Client: A phenylalanine sits among the helices at my target site, on the putative 2'-deoxynucleoside 5'-phosphate N-hydrolase 1 of Thermofilum pendens. What suits the surface around it?

The target: MKVYLAAPMRGDRSALANVKKLLQALEERGYVVLTKHVADDVLDVEKGMTPREVFERDIRLLEEADVLVAEVSYPSLGVGFEIAYFLLRGKPVIALALRERLESVSAMIRGITWENFRLVAYSDVDEAIEKLDSMLPGSVDMQ

My starting 71-residue minibinder: QFEELFEFFGLDAEEFFEVFAILSEEQQQLFQLFMMFMEYYMNSDDGDDEEEIEEFREFFRAFMEYMREQQ

Folding the sequences together gives this model.
């Protein structure tokens, strides 16, 4: 199971500590996380990447991934684009929001009625991974 | 309306609507989702960062080119 883990790389990165823990938890469960750089302290532009290069890499990874797991507690235009793109491809999107941020996030995403989209509230990463485990295919399998 | 959103981000509304008009109903709904994220950003207290808006313009142009190429 290949996971695209999406989170803000710029702006308000208040959820970064949770994103790092989530990356580790997903890998410990045997998921292949294609976007390990989302947990880096160093931004893509600090690595010398142009916006077009970032876009093209992200499209390639979005096409490869089986599921999008997106941290949406804080505004991110990049995460919003990745969600929209993945929904267009008909693949599952699981959006994670800190419970204290849920009211703000719910207003933003209230228009998303697609069957392949789920919003999941969490207070800590242990809760988030438990909920993800119940929703992601292949967590049970498989040989 | 979309006018305020496109003015805020400095985007070409006419170009966008040309692409939008040729999309399927599902693709049009996805553009509406994307616009909702843009509106959320515009209305947030953190939405006045000129560098982030400029970076987003480049990202949006790449997105529009990609969608056109998929037709």
């Amino acid at each position: 199971m290949k996971v695209y883990l999406a989170a803000p790389m710029r702006g308000d990165r208040s959820a970064l500590a949770n994103v790092k823990k989530l990356l580790q938890a997903l890998e410990e469960r045997g998921y292949v996380v294609l976007t390990k750089h989302v947990a880096d302290d160093v931004l893509d532009v600090e690595k010398g990447m142009t916006p077009r290069e970032v876009f093209e890499r992200d499209i390639r990874l979005l096409e490869e991934a089986d599921v999008l797991v997106a941290e949406v507690s804080y505004p991110s235009l990049g995460v919003g684009f990745e969600i929209a793109y993945f929904l267009l491809r008909g693949k599952p999107v699981i959006a994670l929001a800190l419970r204290e941020r849920l009211e703000s996030v719910s207003a933003m995403i209230r228009g998303i009625t697609w069957e392949n989209f789920r919003l999941v509230a969490y207070s800590d990463v242990d809760e988030a991974i438990e909920k993800l485990d119940s929703m992601l295919p292949g967590s049970v399998d498989m040989q | 309306q979309f006018e305020e959103l496109f003015e805020f981000f400095g985007l070409d509304a006419e170009e966008f609507f040309e692409v939008f008009a040729i999309l399927s109903e599902e693709q049009q709904q996805l553009f509406q989702l994307f616009m909702m994220f843009m509106e959320y950003y515009m209305n947030s207290d953190d939405g006045d960062d000129e560098e982030e808006i400029e970076e987003f313009r480049e990202f949006f142009r790449a997105f529009m080119e990609y969608m056109r190429e998929q037709q």

Consultant: Every structure and binding verdict here is computed, not measured. Each round mutates the best binder so far, the parent.

Client: Is binding diminished with p.Asp46Lys and p.Phe59Val?

Consultant: Yes, predicted binding falls, so the parent stays. Binder Asp46 lies near the like-charged target Asp12, while binder Phe59 rests on target Phe55 and Phe81. Valine may be too short for those rings, but the variant has no reliable pose to inspect.

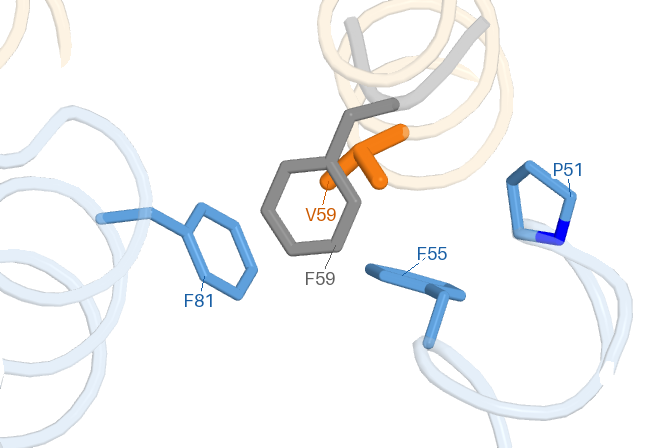
Binder p.Phe59Val, old side chain gray and new orange, with target Pro51, Phe55 and Phe81 in blue. These views use one predicted model apiece and draw its polar contacts as dashes; only those that persist from model to model count as bonds in the text.

Client: Up, down or flat for p.Gln29Glu, p.Phe56Ile and p.Phe59Ile?

Consultant: Down, as modelled, and none is kept. In the parent, Gln29 meets target Trp114, Phe56 meets target Leu77, and Phe59 covers the target's phenylalanine pair. Removing the binder rings plausibly costs packing, though the variant's placement is uncertain.

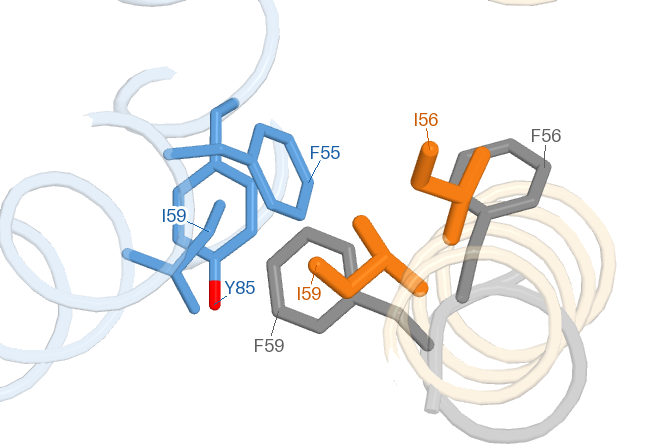
Binder p.Phe59Ile and p.Phe56Ile, the old binder overlaid on the new pose, with target Phe55, Ile59 and Tyr85.

Client: Are p.Leu33Met, p.Met36Gly and p.Phe63Met beneficial, detrimental or neutral?

Consultant: Detrimental in the prediction, so they are dropped. The parent's Leu33 grazes target Trp114, its Met36 covers target Gly111, and its Phe63 meets target Phe55 and Phe81. Glycine could destabilize binder helix 3, but no dependable pose emerges, and blame cannot be assigned.

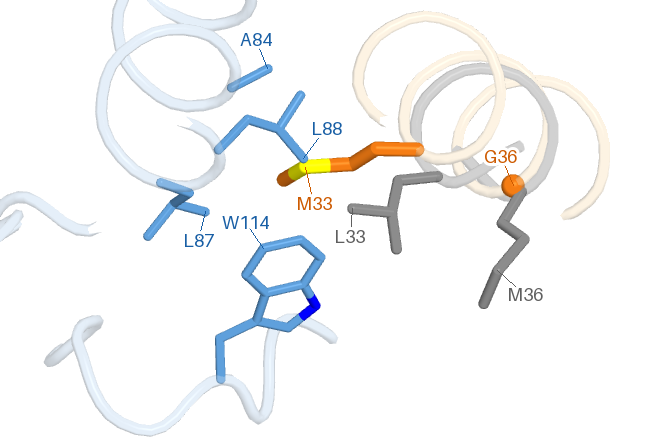
Binder p.Leu33Met and p.Met36Gly, the old binder overlaid on the new pose, with target Ala84, Leu87, Leu88 and Trp114.

Client: How do p.Tyr40Glu, p.Asp46Tyr and p.Phe59Tyr rank against the parent?

Consultant: The variant is predicted stronger and becomes the parent. Binder Tyr40 leans on target Pro75 and Met108, whereas glutamate hydrogen-bonds to target Ser106 and the Ala107 backbone. In the binder's loop, Tyr46 removes the like charge and reaches target Pro75. Binder Tyr59 keeps both aromatic partners. Any of these could contribute.

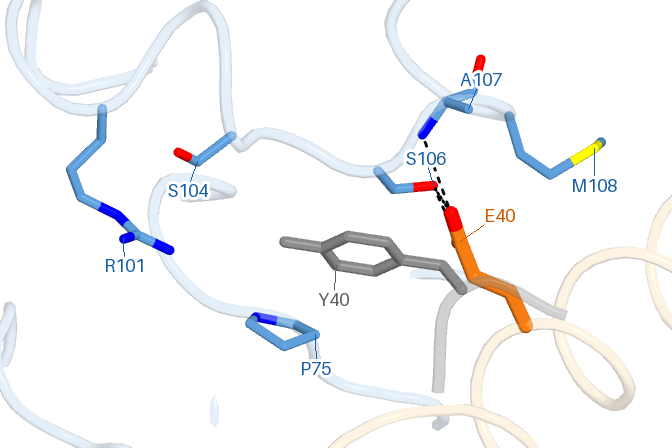
Binder p.Tyr40Glu with target Pro75, Ser106, Ala107 and Met108.

Client: What do p.Glu3Asp and p.Gln29Ala do to the complex's strength?

Consultant: Nothing notable is predicted, and the parent stands. Neither acid at binder position 3 holds a contact. Binder Ala29 settles against target Leu88, which glutamine only brushes, without evident benefit.

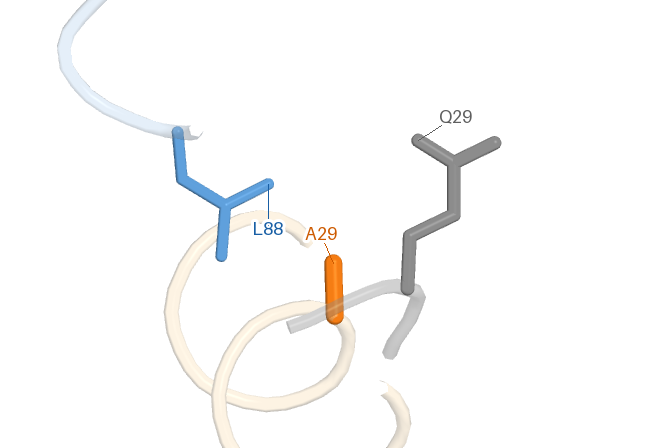
Binder p.Gln29Ala with target Leu88.

Client: Does p.Tyr41Phe diminish binding?

Consultant: No, modelled binding is about the same, so the parent remains. Either ring on binder helix 3 lies against target Leu77, suggesting the hydroxyl is dispensable.

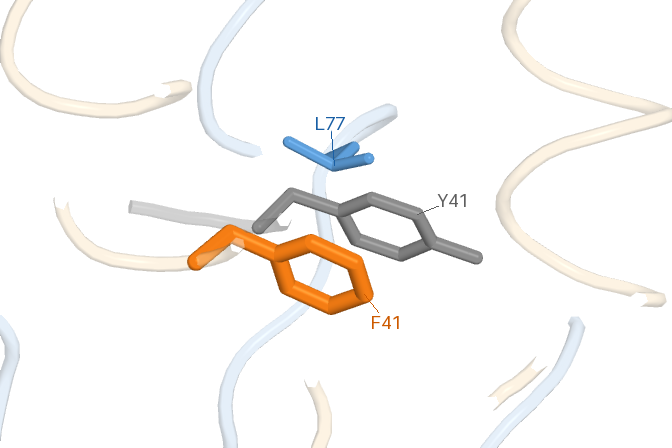
Binder p.Tyr41Phe with target Leu77.

Client: Up, down or flat for p.Tyr41Phe together with p.Phe63Met?

Consultant: Up, by prediction, and both carry forward. Binder Phe41 stays on target Leu77, and binder Met63, in helix 4, retains target Phe55 and Phe81. Binder Tyr59 trades target Phe81 for Val54. Since p.Tyr41Phe alone is neutral, methionine seems responsible in this background, perhaps because its flexible chain fits the rings better.

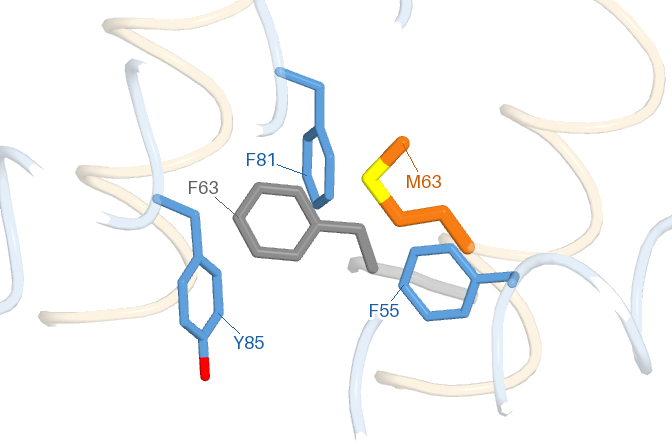
Binder p.Phe63Met with target Phe55, Phe81 and Tyr85.

Client: Which label fits p.Asp49Gln, p.Glu51Trp and p.Glu69Trp?

Consultant: Detrimental, as computed, and none is retained. The parent's Glu51 and Glu69 form salt bridges with target Arg10 and Arg52, respectively. Binder Trp51 instead lies on target Arg10 and Gly11, while binder Trp69 finds no steady partner and position 49 stays marginal. The lost charge pairs are a plausible cause.

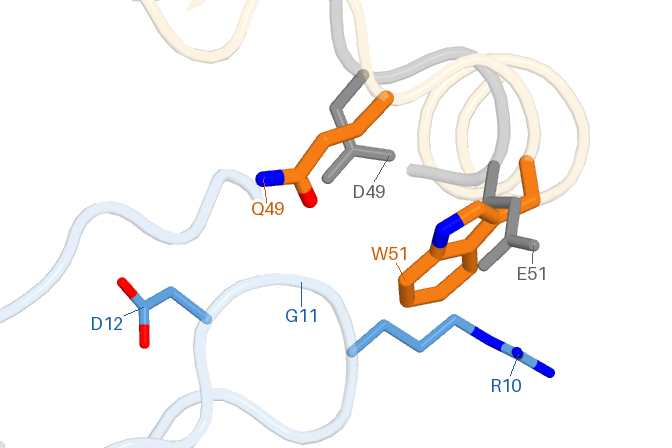
Binder p.Glu51Trp and p.Asp49Gln with target Arg10, Gly11 and Asp12.

Client: Which binds more strongly, p.Glu58Asn or the parent?

Consultant: The variant has a slight predicted edge and is adopted. Both side chains sit against target Pro51, and binder Tyr66 loses target Ile59, so the contacts don't explain the gain.

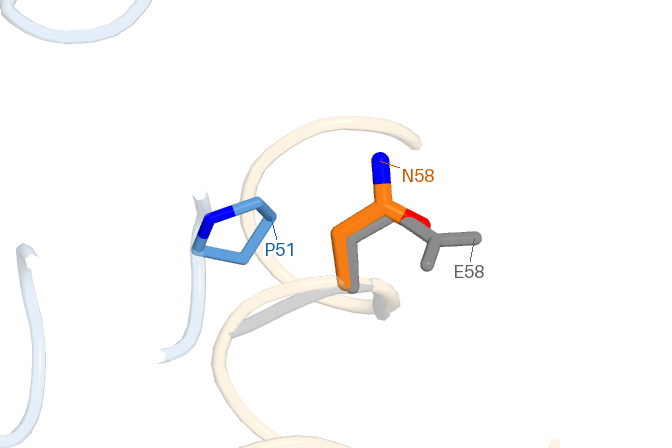
Binder p.Glu58Asn with target Pro51.

Client: What do p.Met38Ile and p.Glu55Ile do to the complex?

Consultant: They weaken it in the model and are discarded. Binder Ile38 meets target Leu77 more fully than methionine does, but binder Phe9 loses that contact. Binder Ile55 still touches target Arg10, without glutamate's salt bridge. Leaving that charge beside a nonpolar group may hurt, though neither mutation is isolated.

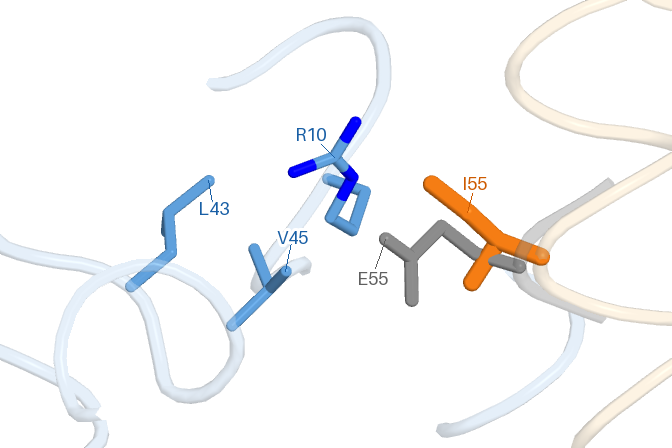
Binder p.Glu55Ile with target Arg10, Leu43 and Val45.

Client: Is binding diminished with p.Val19Leu, p.Gln27Glu and p.Leu33Met?

Consultant: No, it is predicted to be enhanced, making this the parent. Binder positions 19 and 27 have no lasting target contact before or after, and position 33 meets target Ala84 either way. The contacts leave this unexplained.

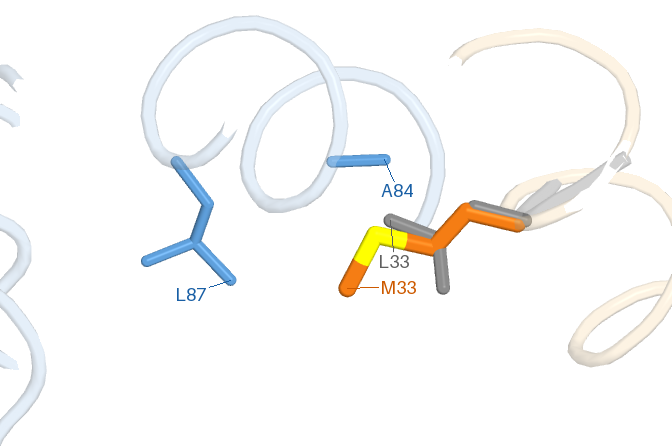
Binder p.Leu33Met with target Ala84 and Leu87.

Client: Up, down or flat for p.Ala13Pro and p.Glu55Ser?

Consultant: Flat, as computed, so neither is adopted. Binder position 13 stays out of steady contact. Binder Ser55 replaces the salt bridge to target Arg10 with a hydrogen bond, hinting that a neutral polar partner suffices.

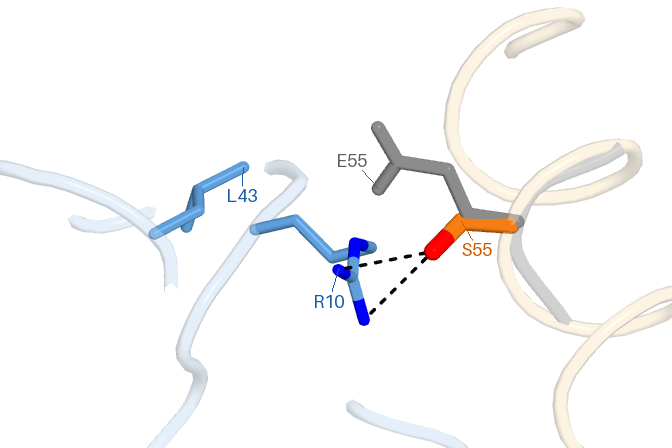
Binder p.Glu55Ser with target Arg10 and Leu43.

Client: Beneficial, detrimental or neutral: p.Phe34Met with p.Tyr46Asp?

Consultant: Beneficial in the prediction, and both are kept. Binder Phe34 covers target Gly80 and Phe81, while methionine keeps only the latter. Binder Asp46 gives up tyrosine's hydrogen bond to target Asp12 and scarcely reaches target Pro75. Elsewhere, binder Met33 gains target Leu88, and binder Glu52 hydrogen-bonds to target Leu77's backbone. Such adjustments may outweigh the losses.

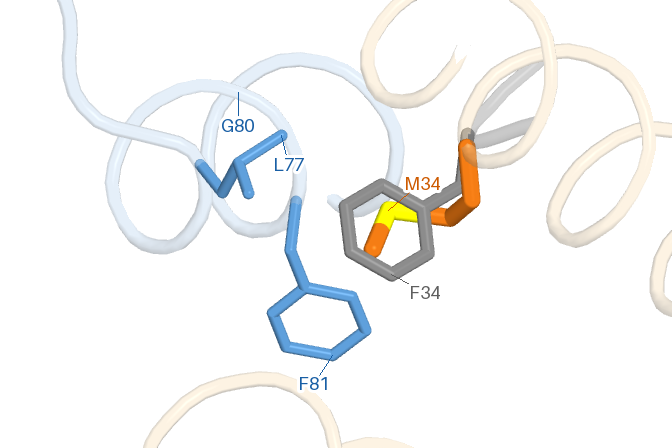
Binder p.Phe34Met with target Leu77, Gly80 and Phe81.

Client: Rank p.Ala62Tyr plus p.Glu65Tyr against the parent.

Consultant: The parent is predicted stronger and stays. Binder Tyr62 adds target Phe55 to alanine's partners, target Pro51 and Arg52, while binder position 65 still only skims that arginine. However, binder Asn58 loses target Pro51, and binder Glu69 loses its salt bridge. The added bulk may displace neighbours.

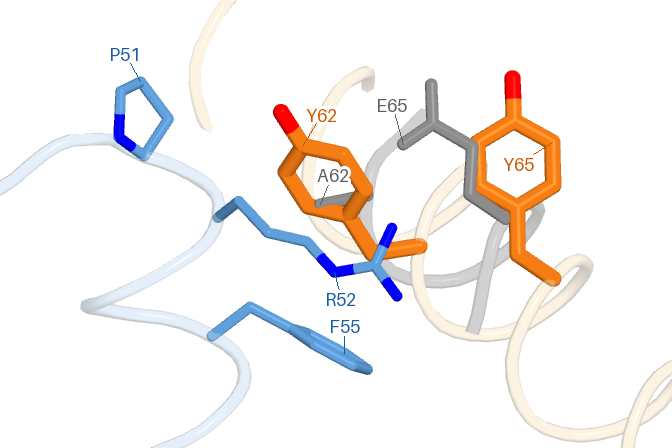
Binder p.Ala62Tyr and p.Glu65Tyr with target Pro51, Arg52 and Phe55.

Client: What do p.Asp46Tyr and p.Glu55Ser do to the complex?

Consultant: They strengthen it, as modelled, and are kept. Where aspartate hardly makes contact, binder Tyr46 nestles against target Pro75 and hydrogen-bonds to target Asp12. Binder Ser55 again swaps the salt bridge to target Arg10 for a hydrogen bond, and binder Glu51 also loses its bridge. Serine's earlier neutral showing points toward tyrosine as the cause, without proving it.

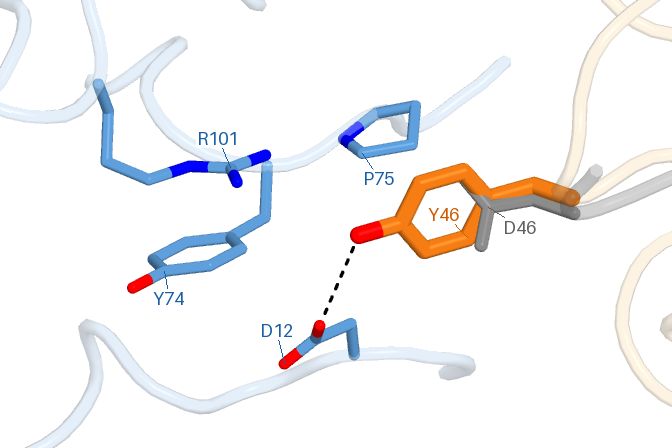
Binder p.Asp46Tyr with target Asp12, Tyr74, Pro75 and Arg101.

Client: Which design is best overall?

Consultant: That variant, which has a confidently modelled interface and is predicted to bind far better than the start: QFEELFEFFGLDAEEFFELFAILSEEEQQLFQMMMMFMEEFMNSDYGDDEEEIESFRNYFRAMMEYMREQQ

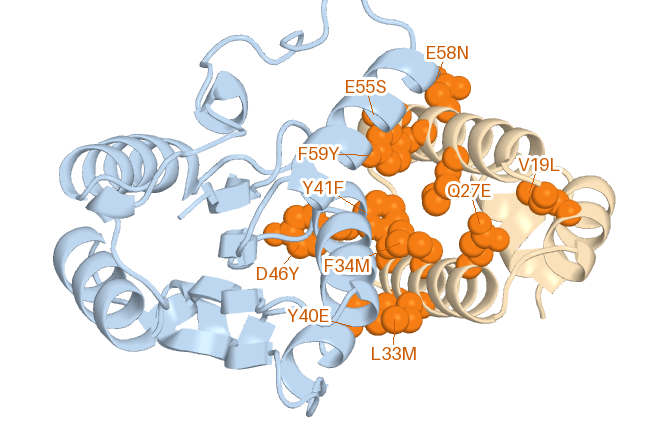
The final complex, target pale blue and binder pale orange, with side chains that differ from the start as orange spheres.

Client: What does this target want from a binder?

Consultant: The predictions favor a largely hydrophobic core from binder helices 3 and 4. Binder Tyr59 and Met63 cover target Phe55 and Phe81, with binder Leu30 and Met34 also on the latter. Binder Phe41 and Phe56 meet target Leu77, binder Met33 meets target Ala84 and Leu88, and binder Met36 and Phe37 meet target Met108.

Around that core, they favor polar partners: binder Glu40 for target Ser106 and the adjacent backbone, binder Tyr46 for target Asp12, serine or glutamate at binder position 55 for target Arg10, and binder Glu69 for target Arg52.

They disfavor binders with valine or isoleucine at 59, glycine at 36, nonpolar replacements facing the target arginines, or tyrosines at 62 and 65. Each of those warnings comes from combined mutations, so individual blame remains an inference.